Designing a nanobody against a sigma-70 region 2 domain protein

The target was an RNA polymerase sigma-70 region 2 domain-containing protein from Segetibacter aerophilus, possibly just one domain of it. Its site was a largely helical surface where hydrophobic side chains lay beside acidic ones.

Target sequence: MTKSKIMRSSVEEDLLKVLLNNPSDGITELYDVYASVIYGSILKTVNDTDKASDILLEVFKEFIARVKAAQIGEETIFFCLYKIAQRIK

Starting nanobody: QVQLVESGGGLVRPGGSLRLSCAASGSTSRIFAMGWYRQAPGKQRELVARIFKLGSTVYADSVKGRFTISRDNAKNAVYLQMNSLKPEDTAVYYCNAFFVIGGPGEYWGQGTQVTVSS

Computed backbone of the complex, before any changes:
Amino acid sequence: MTKSKIMRSSVEEDLLKVLLNNPSDGITELYDVYASVIYGSILKTVNDTDKASDILLEVFKEFIARVKAAQIGEETIFFCLYKIAQRIK
Amino acid sequence: QVQLVESGGGLVRPGGSLRLSCAASGSTSRIFAMGWYRQAPGKQRELVARIFKLGSTVYADSVKGRFTISRDNAKNAVYLQMNSLKPEDTAVYYCNAFFVIGGPGEYWGQGTQVTVSS
């Protein structure tokens, strides 16, 4: 038996559809769910609240650009955001 | 734990209207999306409508313009206003709730029958 992949759920796919169809609403919903956990991850690495806030903004901007370009793969939204955060710092 | 209780199903003629309600009770603070699915006999269950915590919605193409989902966040309840009902809308309608990261994922109601017939 092959190992199960960590794949986006149908709810996460619907959130991405909201983002594409109504970006303002989609960004707000996305931020409400994910911003604090991603910020905490960034802060652990950079230990500077202003820098962590700037990186967080860049992470979401990059993620949204990738969604619009159909370039985010099949992983969960959390994992996609986490990977972007690891690359930007 | 969360319990979902649906109501409002029934028999209506084509062109009629129904309003479905779903109330969530229990540990509801982590619910970030609720919605309605339906399953007709011999068919796969399909999404009808979903509403996110902050009010964003998604609809199946077959119901756009006829159905409206809404949410009362204070009560953790969702409603589905179904207008211009067609025989193909006949199904068992299930309420569903999704939780944020770290929860059990989702909960389902018991279903309520909607029958659209002459």

All structures and binding outcomes here were predicted by computer, and none was measured. Residues are numbered sequentially along each chain, without an antibody numbering scheme.

The starting nanobody made most of its contacts through CDR2, its second binding loop, which reached the target's Val11, Asp14, Leu15, Val18, Thr28, Glu29 and Asp32. CDR1 touched the target's Val11 and Val33, and CDR3 its Val11, Tyr34 and Phe78. Every swap was made in the nanobody, and each variant was built on and compared with the current lead, initially this starting design.

1. With proline in place of Arg50 and glycine in place of Ser56, the predicted grip on the target loosened sharply. In CDR2, Arg50 had packed on the target's Val11 and formed a salt bridge with its Asp14, while Ser56 had touched its Val18 and hydrogen-bonded to its Glu29. Proline has no charge and glycine no side chain, so either swap could have hurt. The variant could not be placed on the target reliably.

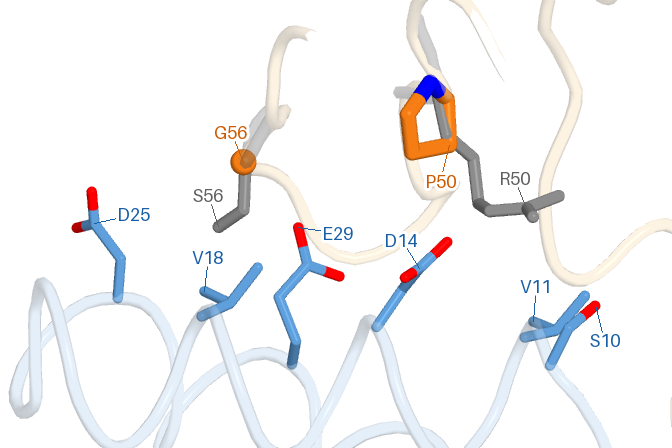
Proline at 50 and glycine at 56, overlaid on the earlier pose near the target's Val11, Asp14, Val18 and Glu29, with old side chains gray, new ones orange and target residues blue. In every panel, a dashed line is a polar contact in that particular model; the text counts only contacts that most of the models share.

2. The variant with leucine in place of Phe52 and arginine in place of Thr57 was predicted to bind far more weakly than the current lead. The Phe52 ring had lain against the target's Val11, Asp14, Leu15, Val18 and Glu29, whereas Thr57 only grazed its Val18. No dependable pose emerged. Leucine may have covered this patch too poorly, though the long, charged arginine could share the blame.

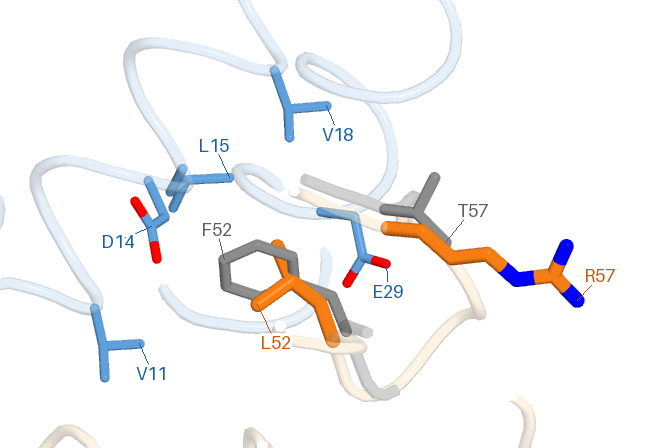
Leucine at 52 and arginine at 57, with the target's Val11, Leu15 and Val18.

3. Valine in place of Phe32, phenylalanine in place of Ser56 and tyrosine in place of Val58 appeared to impair modelled binding severely. Phe32, in CDR1, had rested on the target's Val11 and Val33, and the binder's Val58 on the target's Asp14. The swaps shrank one hydrophobic contact and put rings where two small CDR2 residues had fitted. Crowding was plausible, but the pose was too uncertain to show it.

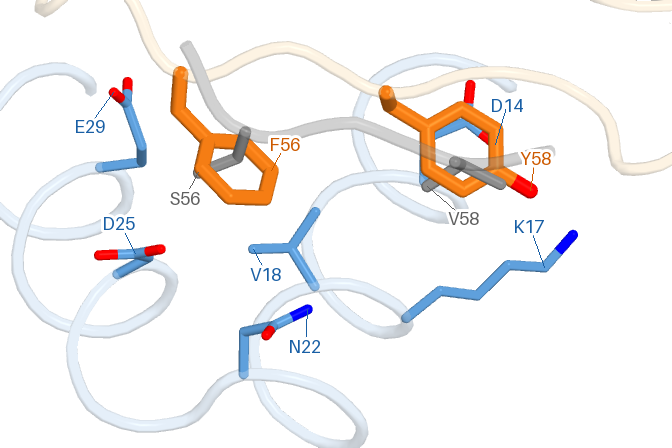
Phenylalanine at 56 and tyrosine at 58 near the target's Asp14, Val18 and Glu29.

4. When it came to tyrosine in place of Arg50, predicted binding got much worse. This swap stood alone, and it was enough to leave the nanobody without a trustworthy pose. Tyrosine can pack and hydrogen-bond, but it cannot form a salt bridge with the target's Asp14. The site probably needed arginine's positive charge, its flexible reach, or both.

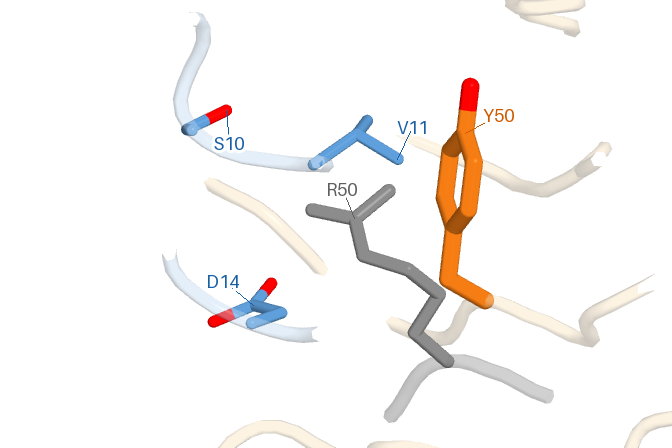
Tyrosine at 50 beside the target's Ser10, Val11 and Asp14.

5. The swaps were glycine in place of Ala33 and lysine in place of Ser56, and the computed hold on the target was far looser. The binder's Ala33 had only brushed the target's Val11. Lysine might seem a good partner for the target's Glu29, but its length may not have suited serine's small space, and glycine may have made CDR1 more mobile. The model found no convincing placement to settle the matter.

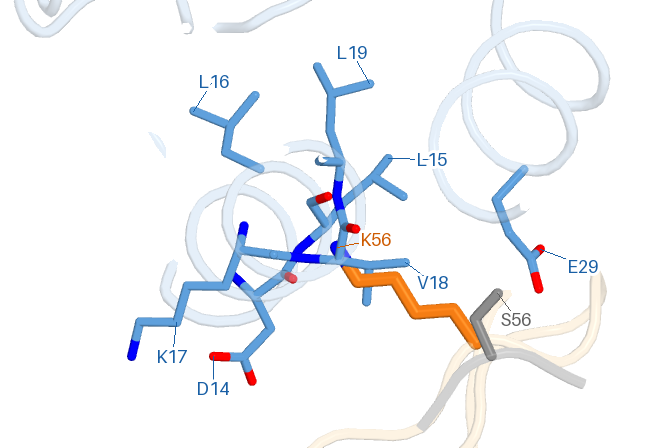
Lysine at 56, overlaid on the earlier pose near the target's Leu15, Val18 and Glu29.

6. With tyrosine in place of Phe52 and histidine in place of Ser56, the modelled grip slackened greatly. Tyrosine kept the ring but added a hydroxyl, which is costly to bury among side chains like the target's Val11, Leu15 and Val18. Histidine brought bulk to the serine position beside the target's Glu29. Either could explain why the binding geometry became uncertain.

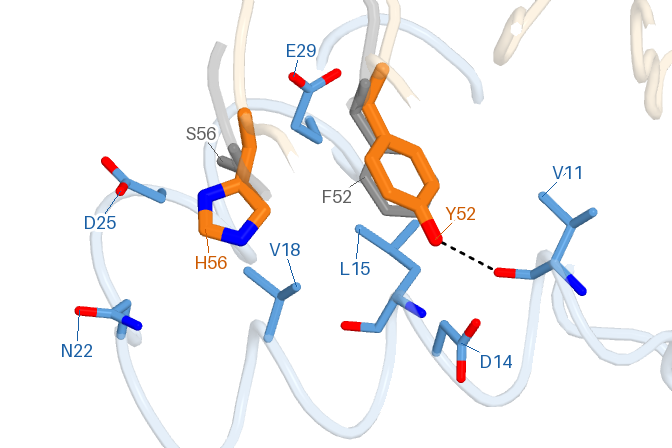
Tyrosine at 52 and histidine at 56, with the target's Val11, Leu15, Val18 and Glu29.

7. The variant with leucine in place of Ala33 and asparagine in place of Lys53 was expected to bind more weakly than the current lead. The drop was smaller than the preceding ones, although the pose was again unreliable. Lys53 had formed a salt bridge with the target's Asp32, which a short, neutral asparagine cannot do. Leucine may also have been too large for alanine's spot near the target's Val11.

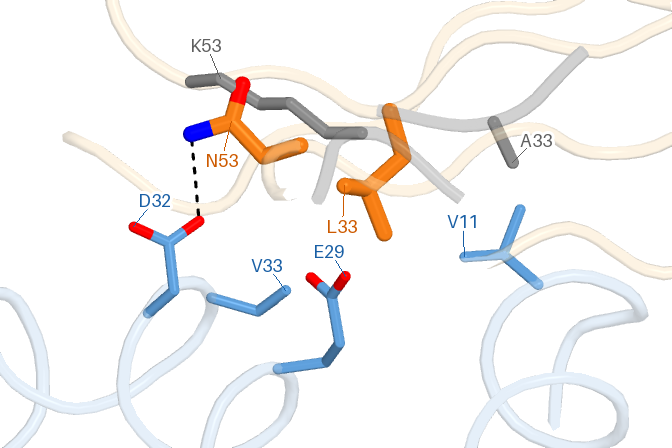
Asparagine at 53 and leucine at 33, with the target's Val11, Glu29, Asp32 and Val33.

8. Glycine in place of Leu54, threonine in place of Gly55 and valine in place of Ser56 appeared to damage predicted binding badly. All three original residues had made backbone hydrogen bonds to the target's Glu29, and Leu54 had packed on its Thr28, Glu29 and Asp32. Glycine often permits turns that branched residues such as threonine resist, so the loop may have lost its shape as well as the leucine's packing. No clear binding mode was found.

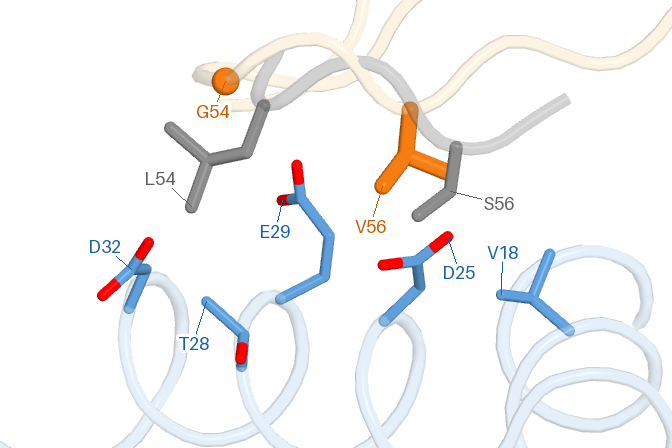
Valine at 56 and glycine at 54 near the target's Val18, Thr28, Glu29 and Asp32.

9. As for tyrosine in place of both Thr57 and Val58, with tryptophan in place of Phe98, computed binding got far worse. The old residues had met the target's Val18 (lightly), Asp14 and Val11, respectively. Every replacement was larger, and the added bulk may have held the surfaces apart. With three swaps and a doubtful pose, no single cause could be identified.

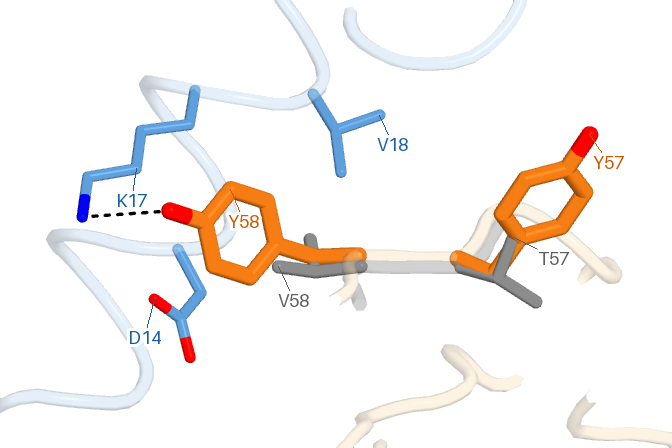
Tyrosines at 57 and 58 near the target's Asp14, Lys17 and Val18.

10. The swaps were arginine in place of Lys53 and asparagine in place of Pro104, and the predicted hold was tighter. Arg53 kept the salt bridge to the target's Asp32, while position 104, in CDR3, made no lasting contact before or after. Arginine's broad charged group may have paired better with aspartate, or losing proline may have relaxed CDR3, but the contacts did not reveal which. Both swaps were kept in the new lead.

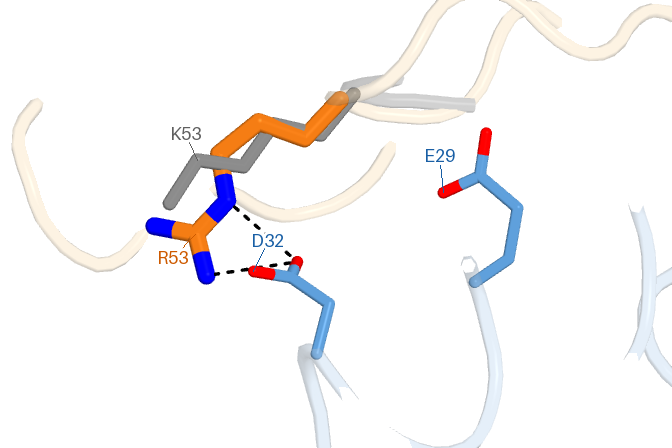
Arginine at 53 beside the target's Glu29 and Asp32.

11. With proline in place of Gly102, the predicted grip neither tightened nor loosened appreciably. Neither residue at this CDR3 position touched the target consistently, so any stiffening of the loop brought no evident benefit. The current lead kept its glycine.

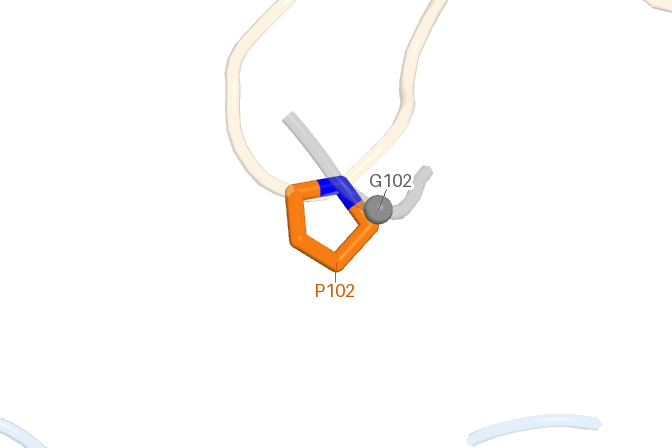
Proline at 102, with no target residue close enough to draw.

12. The variant with aspartate in place of Ala33 and leucine in place of both Arg50 and Phe98 was predicted to bind much more weakly than the current lead. All three positions had bordered the target's Val11. The swaps put a negative charge near that hydrophobic residue, removed a ring from it and took away the salt-bridge partner of the target's Asp14. The model could not settle on a pose, as with the other replacements of Arg50.

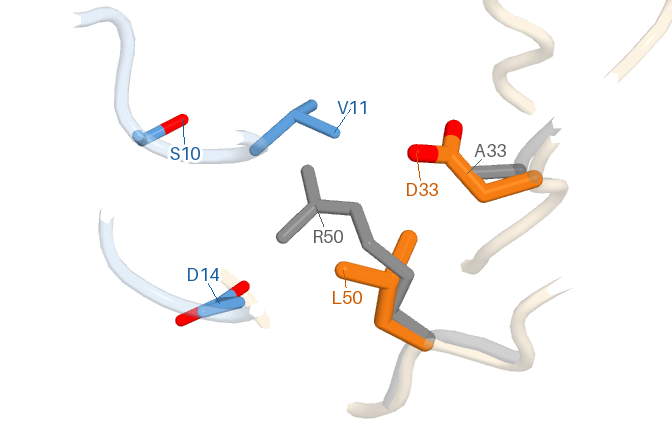
Leucine at 50 and aspartate at 33, overlaid on the earlier pose near the target's Ser10, Val11 and Asp14.

13. Leucine in place of Arg53, isoleucine in place of Leu54 and proline in place of Gly55 appeared to weaken modelled binding greatly. Leucine could not replace the salt bridge to the target's Asp32, and isoleucine branches closer to the backbone than the leucine it displaced. Proline restricts a turn and lacks a backbone NH, which may have broken up the bonding to the target's Glu29. These remained inferences, since the placement was unreliable.

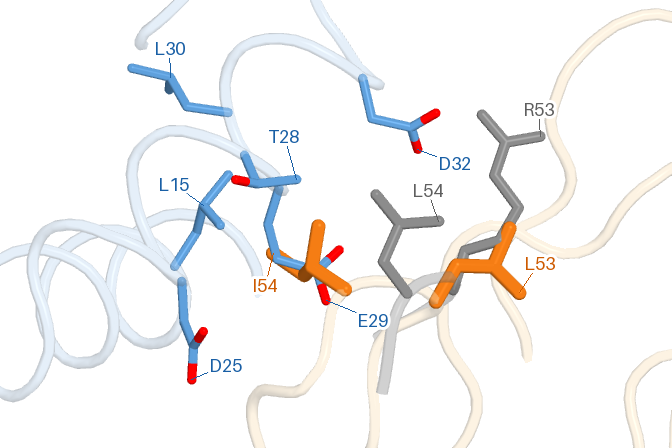
Isoleucine at 54 and leucine at 53, overlaid on the earlier pose near the target's Thr28, Glu29 and Asp32.

14. When it came to alanine in place of Ser56, predicted binding got better. Alanine kept the packing on the target's Val18 and Glu29 and the backbone hydrogen bond to Glu29, losing only serine's side-chain bond. The hydroxyl was thus dispensable, and a methyl group may have suited the hydrophobic Val18 better. Glycine and larger residues had fared poorly here, though always alongside other swaps. Ala56 joined the current lead.

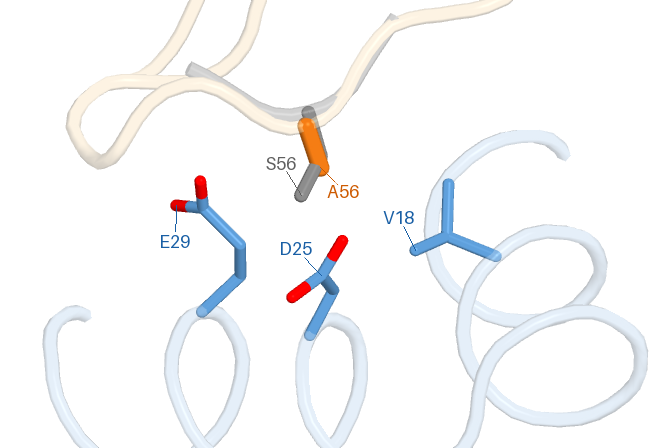
Alanine at 56 with the target's Val18, Asp25 and Glu29.

15. The swaps were leucine in place of Phe52 and glutamine in place of Leu54, and the expected hold was much looser. One reduced the cover over the target's Val11, Leu15 and Val18, and the other made the side chain against its Thr28, Glu29 and Asp32 polar. Weaker packing at either spot could account for the lack of a credible pose.

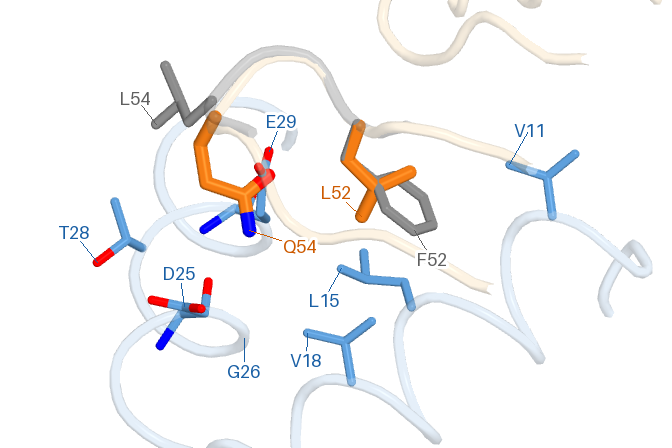
Leucine at 52 and glutamine at 54, overlaid on the earlier pose near the target's Val11, Leu15, Thr28 and Glu29.

16. With lysine in place of Phe32, isoleucine in place of Gly103 and threonine in place of Gly105, the predicted grip tightened. Phe32 had been packing on the target's Val11, Leu15 and Val33. Lysine kept the Val33 contact and engaged the target's Asp32 through packing, a salt bridge and a hydrogen bond to that residue's backbone. In CDR3, Ile103 gained a contact with the target's Lys5, while position 105 still made no stable one. Elsewhere, the binder's framework Tyr37 gained a hydrogen bond to the target's Ser10, its Asn104 gained one to the target's Glu12, and its Arg50 regained packing on the target's Asp14. The gain could not be assigned to one swap, and all three were kept.

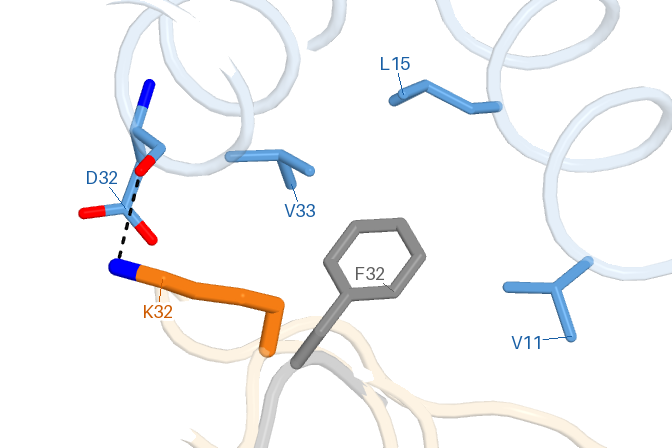
Lysine at 32 with the target's Val11, Leu15, Asp32 and Val33.

This last variant was the best overall, with a confidently modelled interface and far stronger predicted binding than the start. It carried Lys32, Arg53, Ala56, Ile103, Asn104 and Thr105.

Final nanobody: QVQLVESGGGLVRPGGSLRLSCAASGSTSRIKAMGWYRQAPGKQRELVARIFRLGATVYADSVKGRFTISRDNAKNAVYLQMNSLKPEDTAVYYCNAFFVIGINTEYWGQGTQVTVSS

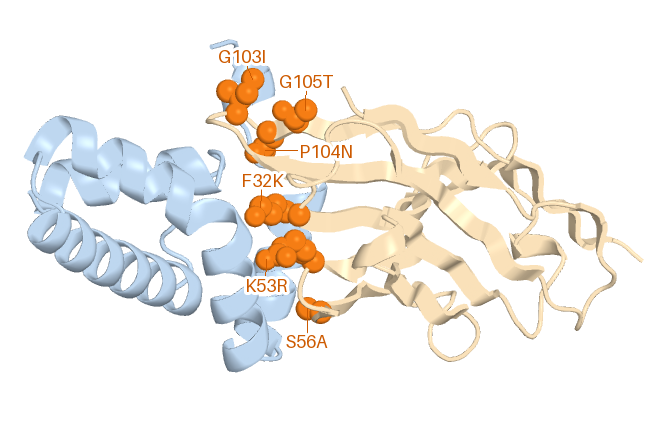
The final complex, with the target pale blue, the binder pale orange and side chains that differ from the start as orange spheres.

For this target, the predictions favored positive side chains facing its aspartates: the binder's Arg50 at the target's Asp14, and its Arg53 and Lys32 at the target's Asp32. They favored hydrophobic cover between these charges, with the binder's Phe52 over the target's Val11 and Leu15 and its Phe98 also on Val11. In CDR2, the preferred Leu54, Gly55 and small Ala56 held their backbone against the target's Glu29. CDR3 tolerated more change, and ended with Val100 on the target's Tyr34 and Phe78, Ile103 on its Lys5 and Asn104 bonded to its Glu12.

The predictions argued against removing the binder's charge at 50 or 53, replacing Phe52, disturbing the turn at 54 and 55, or adding bulk at 56 to 58. Of these warnings, only the one for Arg50 was backed by a swap tested alone.